Q: What is the starting design, and how does it sit on its target?

A: It is a 75-residue minibinder against a hydrogenase maturation protease from an Armatimonadota bacterium.

Target sequence: MNRYPEANMTCPILVIGYGNTLRQDDGFGWWVAERLIEEPVDGVEVIACHQLTPELADPLSRCRIAVFVDARDGEPVGKLDWETVAATPSANASFTHSVGPAELCYIAQAVYGSAPAQAYLLTVKSVHFEHKEKPSPEVEKAVERATAMIRRFALRVAGGESPVSLPLEGDRLLDHHDV

Starting binder: MIRLERNGGSFRLEYIVRDPETGELELKTHIVSSVEDYMEAFWEVLGALEKGEISQAEAKALVEILFEVKKELER

Backbone model:
Amino acid sequence: MNRYPEANMTCPILVIGYGNTLRQDDGFGWWVAERLIEEPVDGVEVIACHQLTPELADPLSRCRIAVFVDARDGEPVGKLDWETVAATPSANASFTHSVGPAELCYIAQAVYGSAPAQAYLLTVKSVHFEHKEKPSPEVEKAVERATAMIRRFALRVAGGESPVSLPLEGDRLLDHHDV
Amino acid sequence: MIRLERNGGSFRLEYIVRDPETGELELKTHIVSSVEDYMEAFWEVLGALEKGEISQAEAKALVEILFEVKKELER
Repeated sequence: MNRYPEANMTCPILVIGYGNTLRQDDGFGWWVAERLIEEPVDGVEVIACHQLTPELADPLSRCRIAVFVDARDGEPVGKLDWETVAATPSANASFTHSVGPAELCYIAQAVYGSAPAQAYLLTVKSVHFEHKEKPSPEVEKAVERATAMIRRFALRVAGGESPVSLPLEGDRLLDHHDV
Repeated sequence: MIRLERNGGSFRLEYIVRDPETGELELKTHIVSSVEDYMEAFWEVLGALEKGEISQAEAKALVEILFEVKKELER
């Protein structure tokens, strides 16, 4: 009698870090992606780019979880925020020449018939967007914290935790002392 | 029916859309010579899909052609 063996479920995560590294802290997402490319994490695929484009709908159609990483204008500088992304129709595209995370997820579903089951946007706040290739001290530290946060997220997902039940606020996922 | 022709620094993309209510056919033509033209063509294809004027399979084929056209424009 044959049974299908229980598959070891890998929950593939696609991280898309974007931003302009020539504009100081606007490069945050790109640098987080770079860290994850340099030290790969099982179950995580990574794309680093300067801006979101429609082509990204293709890889998004093949992942279960998407994590978008970007910088946002505001204070306090270096503050990380984690929020869910809902796929929505092109309401924003009718007035812009750019594409956002929600729109990309919609395009993936519409064109490829599949989209991530969950999508998240991890942002850092900053007011430092000068023509510099070096991040501010606060955001430089935030790159390391965000990278570690994504690694912990990936490990917990691989361990079978539901992504929906894993809100990320500050450094909670970095605590190894829970036992 | 999808046709792509290259003419120097531009591409001519042709495909047929069908009105889902009347069945009327229309030939769509896009001349793509810039990233801006590419984006306009992409949104038109998505719009046709949303209106039911092309199938999902047709939209996927068109979008994949447009991705290749963009790569060629950026070389």

All structures and outcomes here are computed from models of the interface, not measured. The binder's first helix lays Met39, Phe42, Trp43, Leu46 and Leu49 across a largely nonpolar target surface formed by Pro54, Tyr106, Ile107, Ala110 and Val111. Binder Tyr38 and Glu50 hydrogen-bond to target Glu55 and Tyr106, respectively. From the second helix, Gln56, Lys60 and Val63 meet the target's Ala110 to Tyr112 stretch, Phe67 covers target Pro54 and Glu55, and Lys70 forms a salt bridge with that glutamate. Mutations are always in the binder, and each mutant is compared with the baseline, the best design so far.

Q: If we introduce p.Phe42Val/p.Glu50Phe, should we expect the binder to improve?

A: No, expect a large decline. Val42 still meets target Pro54 but falls short of Ile107, which the phenylalanine reaches. Phe50 cannot make the glutamate's hydrogen bond to target Tyr106 and lies against Ala91 instead. Either loss could be responsible.

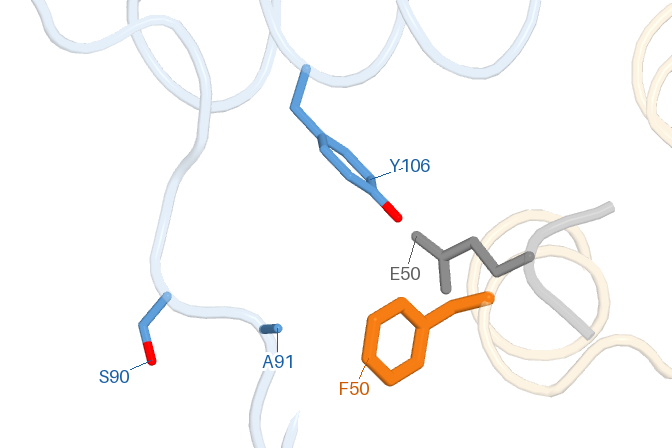
Close-up of p.Glu50Phe near target Ser90, Ala91 and Tyr106, with the old side chain gray, the new one orange and target residues blue. Each close-up shows one of several predicted models, with close polar atoms joined by dashes; the text follows the consensus of the predictions, so the two can differ.

Q: Does p.Leu49Val/p.Lys70Glu make a better or a worse binder?

A: A much worse one, by prediction. The mutant has no reliable placement, so its contacts are unknown. Valine may be too short to replace leucine against target Ala110 and Val111, and Glu70 would bring a negative charge toward target Glu55, replacing attraction with repulsion.

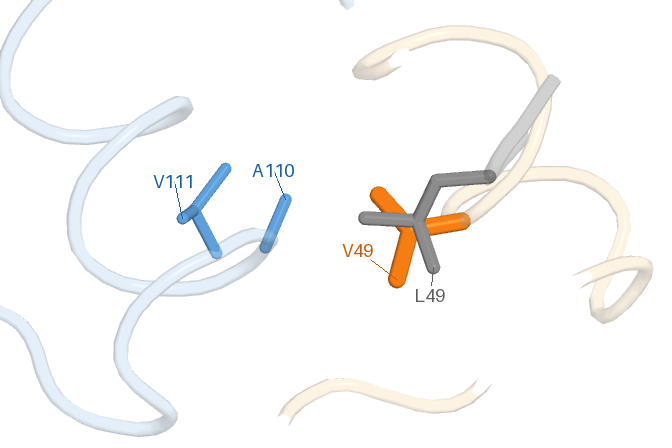
Close-up of p.Leu49Val with target Ala110 and Val111.

Q: I'm deciding whether to order p.Phe42Leu/p.Glu50Arg. Does it bind better or worse than the baseline?

A: Worse; predicted binding drops sharply. Leu42 keeps target Pro54 but misses Ile107, as does binder Trp43 now, although Leu46 picks it up. Arg50 only grazes target Pro89 and Tyr106. Arginine is a poor substitute for a hydrogen-bond acceptor, which may add to the damage.

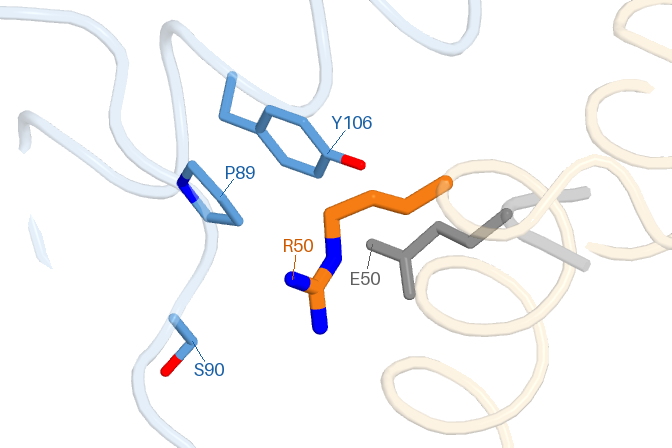
Close-up of p.Glu50Arg with target Pro89, Ser90 and Tyr106.

Q: Where does p.Tyr38Phe/p.Phe42Tyr fall: stronger binder, weaker binder or no change?

A: Much weaker in the prediction. Without its hydroxyl, residue 38 loses the hydrogen bond to target Glu55. Tyr42 retains target Pro54 and Ile107, but its added hydroxyl may sit badly in these nonpolar surroundings. Binder Trp43 and Val63 also lose their contacts.

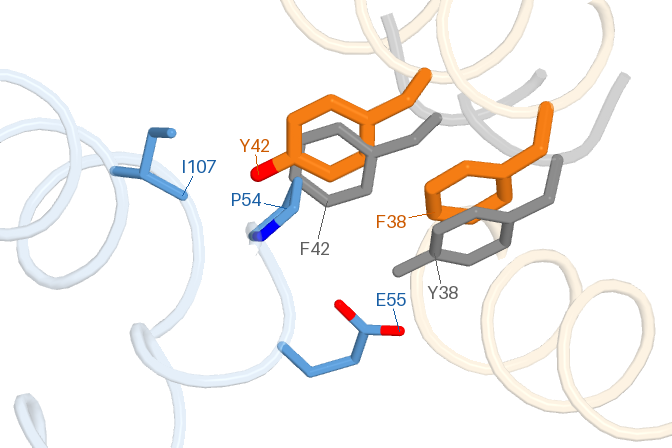
Close-up of p.Tyr38Phe/p.Phe42Tyr with target Pro54, Glu55 and Ile107.

Q: Does p.Trp43Phe/p.Phe67Asn bind less or more avidly than the baseline?

A: More avidly, according to the model, and it becomes the baseline. The smaller Phe43 keeps target Ile107 and adds Pro54 and Val99, suggesting a closer fit. Asn67 gives up target Pro54, stays against Glu55 and hydrogen-bonds to Tyr112, which a phenyl ring cannot do. Binder Tyr38 also gains a hydrogen bond to the backbone of target Glu55. The mutations arrive together, so neither can be credited alone.

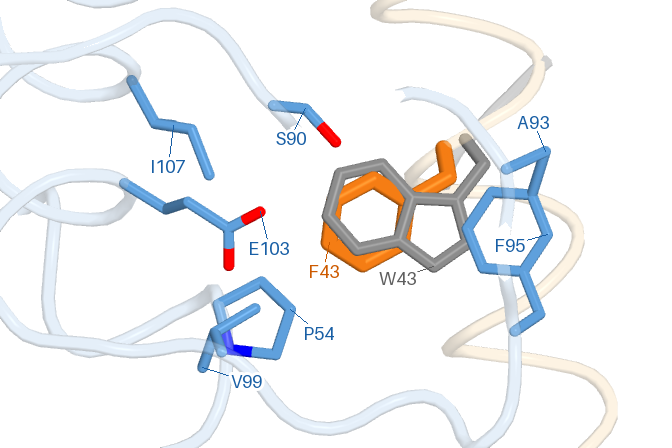
Close-up of p.Trp43Phe among target residues including Pro54, Val99 and Ile107.

Q: Should we expect an improvement from p.Tyr38Lys/p.Lys70Arg?

A: No, expect a steep decline. Arg70 preserves the salt bridge to target Glu55, but Lys38 hardly reaches that residue and loses the tyrosine's hydrogen bonds and Pro54 contact. Binder Asn67 also loses its bond to target Tyr112. A complementary charge apparently cannot replace the well-placed tyrosine.

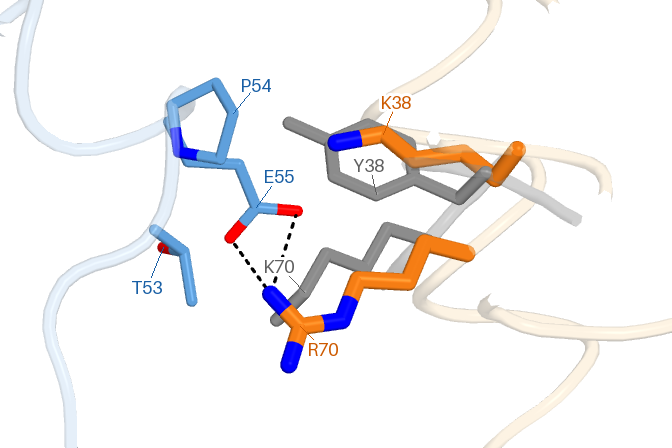
Close-up of p.Tyr38Lys/p.Lys70Arg with target Thr53, Pro54 and Glu55.

Q: Is the binder better or worse with p.Tyr38His/p.Gln56Ile?

A: Predicted to be far worse, with no trustworthy bound arrangement. Histidine may be too short to reproduce the tyrosine's bonds to target Glu55. Isoleucine's side chain cannot replace the glutamine's hydrogen bond to the target backbone, which in this baseline is at Val111.

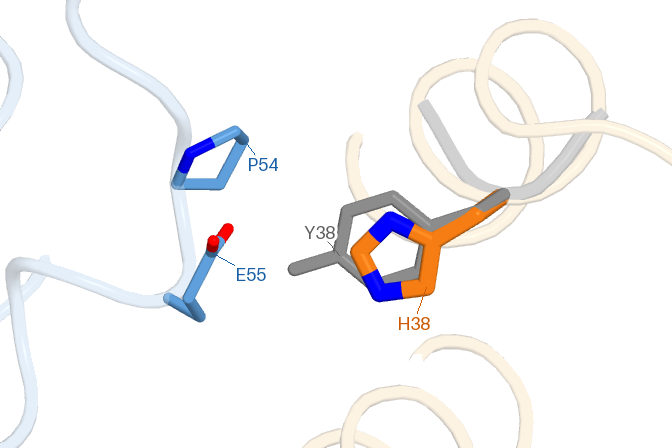
Close-up of p.Tyr38His with target Pro54 and Glu55, the mutant overlaid on the earlier design's pose.

Q: Suppose I order p.Glu50Met/p.Lys70Ala. Does it bind better or worse?

A: Worse; expected binding falls a long way. Met50 only brushes target Ala91 and Tyr106, without the hydrogen bond, and Ala70 has neither the length nor the charge to pair with target Glu55. The mutant probably suffers from losing polar anchors at both ends of the site.

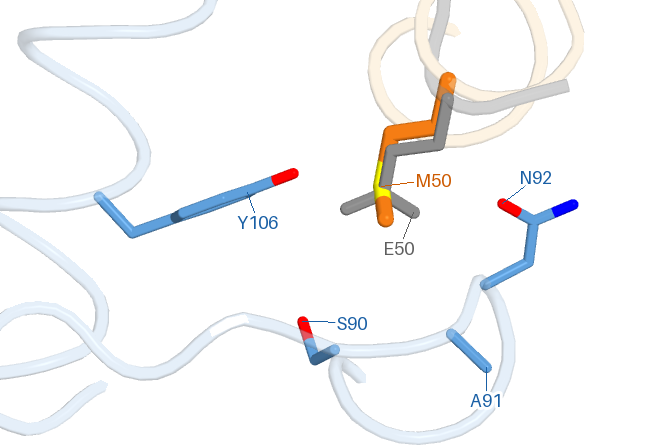
Close-up of p.Glu50Met with target Ser90, Ala91, Asn92 and Tyr106.

Q: How would you classify p.Leu46Tyr/p.Leu49Tyr: stronger, weaker or unchanged?

A: Far weaker, as modelled. Tyr46 extends its contacts to target Phe95 and Val111, but Tyr49 keeps only Ala110, and binder Glu50 loses target Tyr106 altogether. The bulky rings may disturb how the helix sits, outweighing the added contacts.

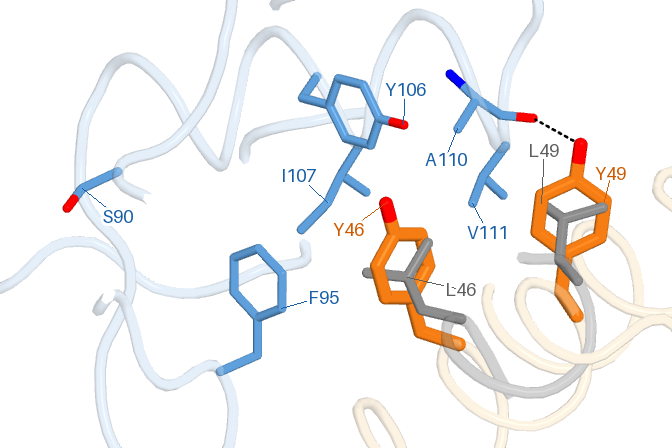
Close-up of p.Leu46Tyr/p.Leu49Tyr with target residues including Phe95, Tyr106, Ala110 and Val111.

Q: Is p.Phe42Ala/p.Lys60Met less or more avid than the baseline?

A: Its predicted avidity is much lower. Met60 keeps target Tyr112 and adds Val111, but Ala42 loses Ile107. Binder Tyr38 also loses its bond to the side chain of target Glu55. A gap left by the missing ring is a plausible cause, though Met60 may contribute.

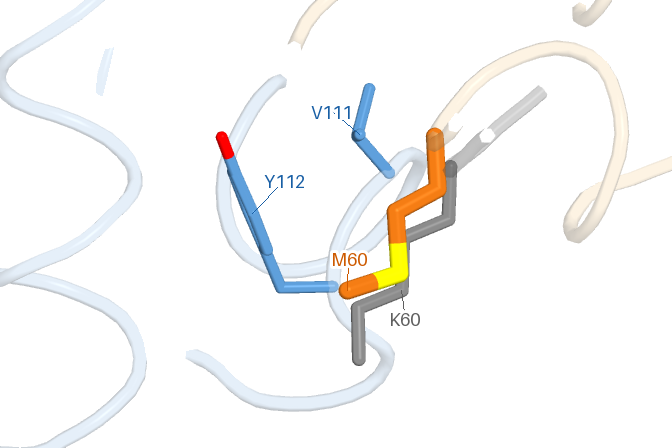
Close-up of p.Lys60Met with target Val111 and Tyr112.

Q: With p.Leu46Val/p.Leu49Ile, should the binder improve?

A: No, expect a decline. Val46 holds target Ile107 but loses Tyr106, while Ile49 loses Val111 and scarcely meets Ala110. Binder Glu50 gains a bond to the backbone of target Ser90, evidently not enough to compensate. Both replacements branch close to the backbone, so shape seems to matter as well as hydrophobicity.

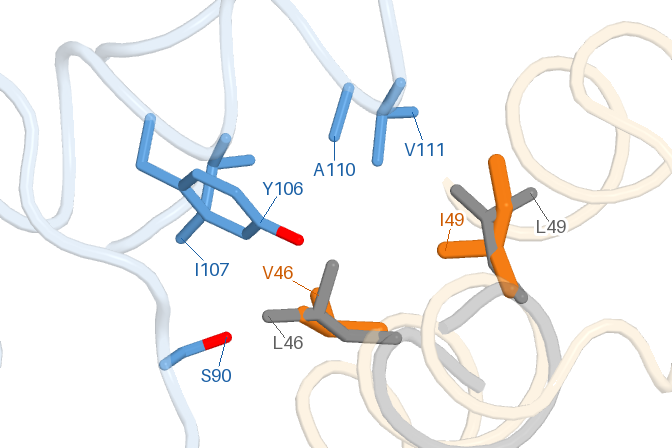
Close-up of p.Leu46Val/p.Leu49Ile with target Ser90, Tyr106, Ile107, Ala110 and Val111.

Q: Does p.Glu36Asp/p.Glu40Trp give a better or a worse binder?

A: A better one in the prediction, and both mutations carry forward. Glu40 only skims target His97, whereas the broad tryptophan ring rests against Phe95 and His97. Residue 36 has no lasting target contact in either form. The added aromatic surface is the likelier explanation, though it is not tested alone.

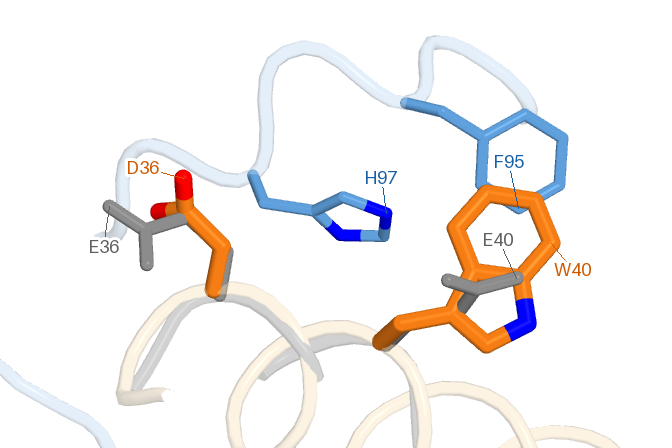
Close-up of p.Glu36Asp/p.Glu40Trp with target Phe95 and His97.

Q: I'm considering ordering p.Met39Leu/p.Glu64Asn/p.Glu68Ala/p.Lys71Arg. Does it bind better or worse?

A: Better; predicted binding improves, making this the baseline. Leu39 keeps the methionine's contacts with target Pro54 and His97. Asn64 hydrogen-bonds to target Tyr112, where the glutamate makes no steady contact, while residues 68 and 71 remain unengaged. Binder Gln56 gains a bond to the backbone of target Ala110, and Tyr38 keeps only its backbone bond to target Glu55. The new hydrogen bonds may help, but no mutation is isolated.

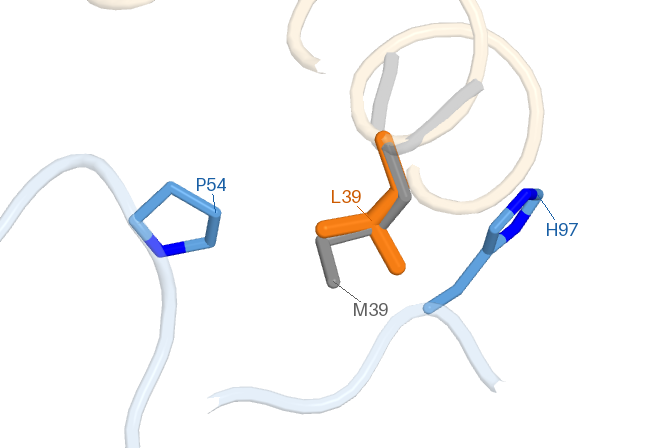
Close-up of p.Met39Leu with target Pro54 and His97.

Q: Which bin takes p.Tyr38Pro/p.Lys60Glu: stronger, weaker or no change?

A: Much weaker by prediction, and the model cannot place it with confidence. Proline cannot make the tyrosine's bond to target Glu55 and may distort the helix. Glu60 reverses the charge and shortens the side chain that lies along target Tyr112.

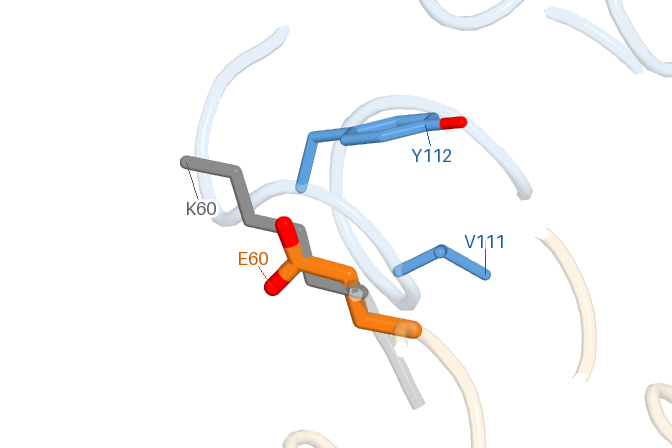
Close-up of p.Lys60Glu with target Val111 and Tyr112.

Q: Does p.Lys60Arg/p.Val63Ala bind less or more avidly?

A: About equally avidly in the model, so the baseline stays. Arg60, long and positive like lysine, still lies against target Tyr112. Ala63 has only a slight touch on target Val111 and Tyr112, so the valine's fuller contact seems dispensable, unless the arginine offsets its loss.

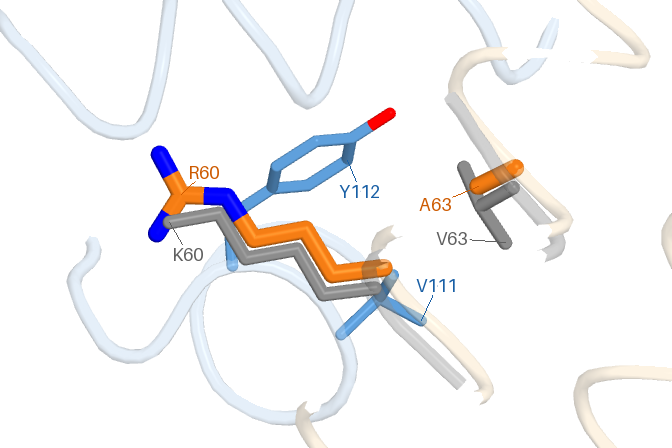
Close-up of p.Lys60Arg/p.Val63Ala with target Val111 and Tyr112.

Q: Would you expect p.Leu46His/p.Leu49Lys to improve the binder?

A: No, expect a large decline. His46 keeps target Tyr106 but loses Ile107. Lys49 trades nonpolar contact with target Ala110 and Val111 for a hydrogen bond to the Ala110 backbone, while binder Gln56 loses its own bond there. Polar groups appear ill suited to this patch.

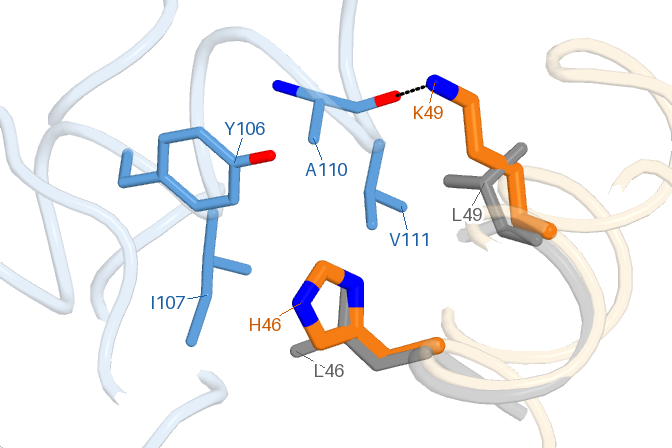
Close-up of p.Leu46His/p.Leu49Lys with target Tyr106, Ile107, Ala110 and Val111.

Q: Does p.Leu39Val/p.Trp40Tyr leave the binder better or worse?

A: Neither; the prediction stays comparable, and the baseline is kept. Val39 retains target His97 but loses Pro54, Tyr40 lacks the tryptophan's steady contact with His97, and binder Phe43 gains target Ile107. This edge seems forgiving, which cautions against crediting the earlier gain solely to the tryptophan's contacts.

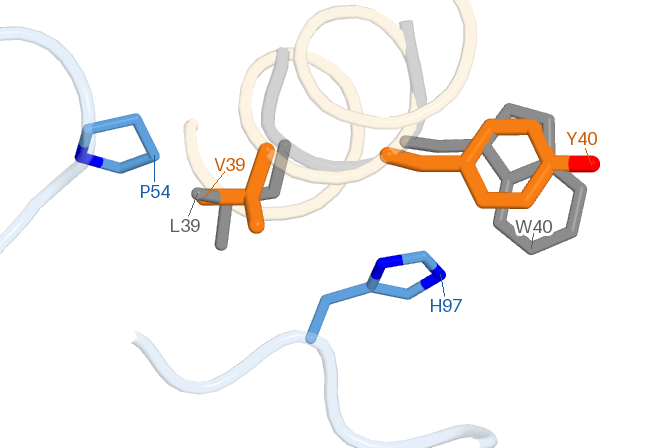
Close-up of p.Leu39Val/p.Trp40Tyr with target Pro54 and His97.

Q: If I order p.Leu49Gln/p.Asn64Gln, does it bind better or worse than the baseline?

A: Worse; computed binding drops steeply. Gln49 hydrogen-bonds to the backbone of target Ala110 but gives up the leucine's nonpolar contacts. Gln64, a methylene longer than asparagine, loses the bond to target Tyr112. The right amide chemistry apparently also needs the right length.

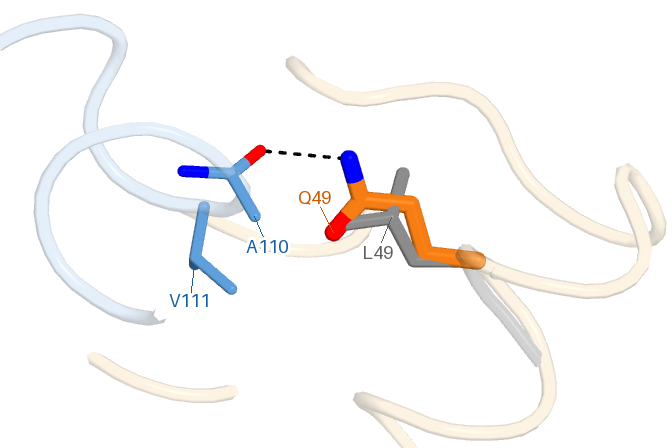
Close-up of p.Leu49Gln with target Ala110 and Val111.

Q: Which design is best overall?

A: The one carrying p.Glu36Asp/p.Met39Leu/p.Glu40Trp/p.Trp43Phe/p.Glu64Asn/p.Phe67Asn/p.Glu68Ala/p.Lys71Arg. Its modelled interface is confident, and it is predicted to be far better than the start.

Final binder: MIRLERNGGSFRLEYIVRDPETGELELKTHIVSSVDDYLWAFFEVLGALEKGEISQAEAKALVNILNAVKRELER

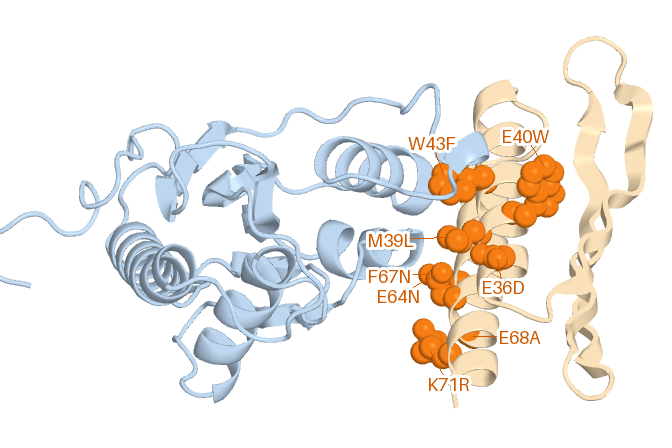
The whole final complex, with the target pale blue, the binder pale orange and side chains that differ from the start as orange spheres.

Q: What does this target want from a binder?

A: The predictions favor a closely fitted nonpolar core. Binder Phe42 spans target Pro54 and Ile107, and Phe43 sits among Pro54, Ala93, Ser94 and Val99. Binder Leu46 covers target Tyr106 and Ile107, and Leu49 covers Ala110 and Val111.

Around that core, they favor well-placed polar groups: binder Tyr38 and a positive residue 70 for target Glu55, Glu50 for target Tyr106, Gln56 for the target backbone near Ala110, and asparagines at 64 and 67 for target Tyr112. Lysine or arginine suits binder position 60, while 39, 40 and 63 appear more tolerant.

They disfavor shrinking Phe42 or adding a hydroxyl to it, swapping the core leucines for bulky, polar or beta-branched residues, and replacing Tyr38, Glu50 or the positive charge at 70. Because every mutant combines mutations, each single-position preference remains an inference.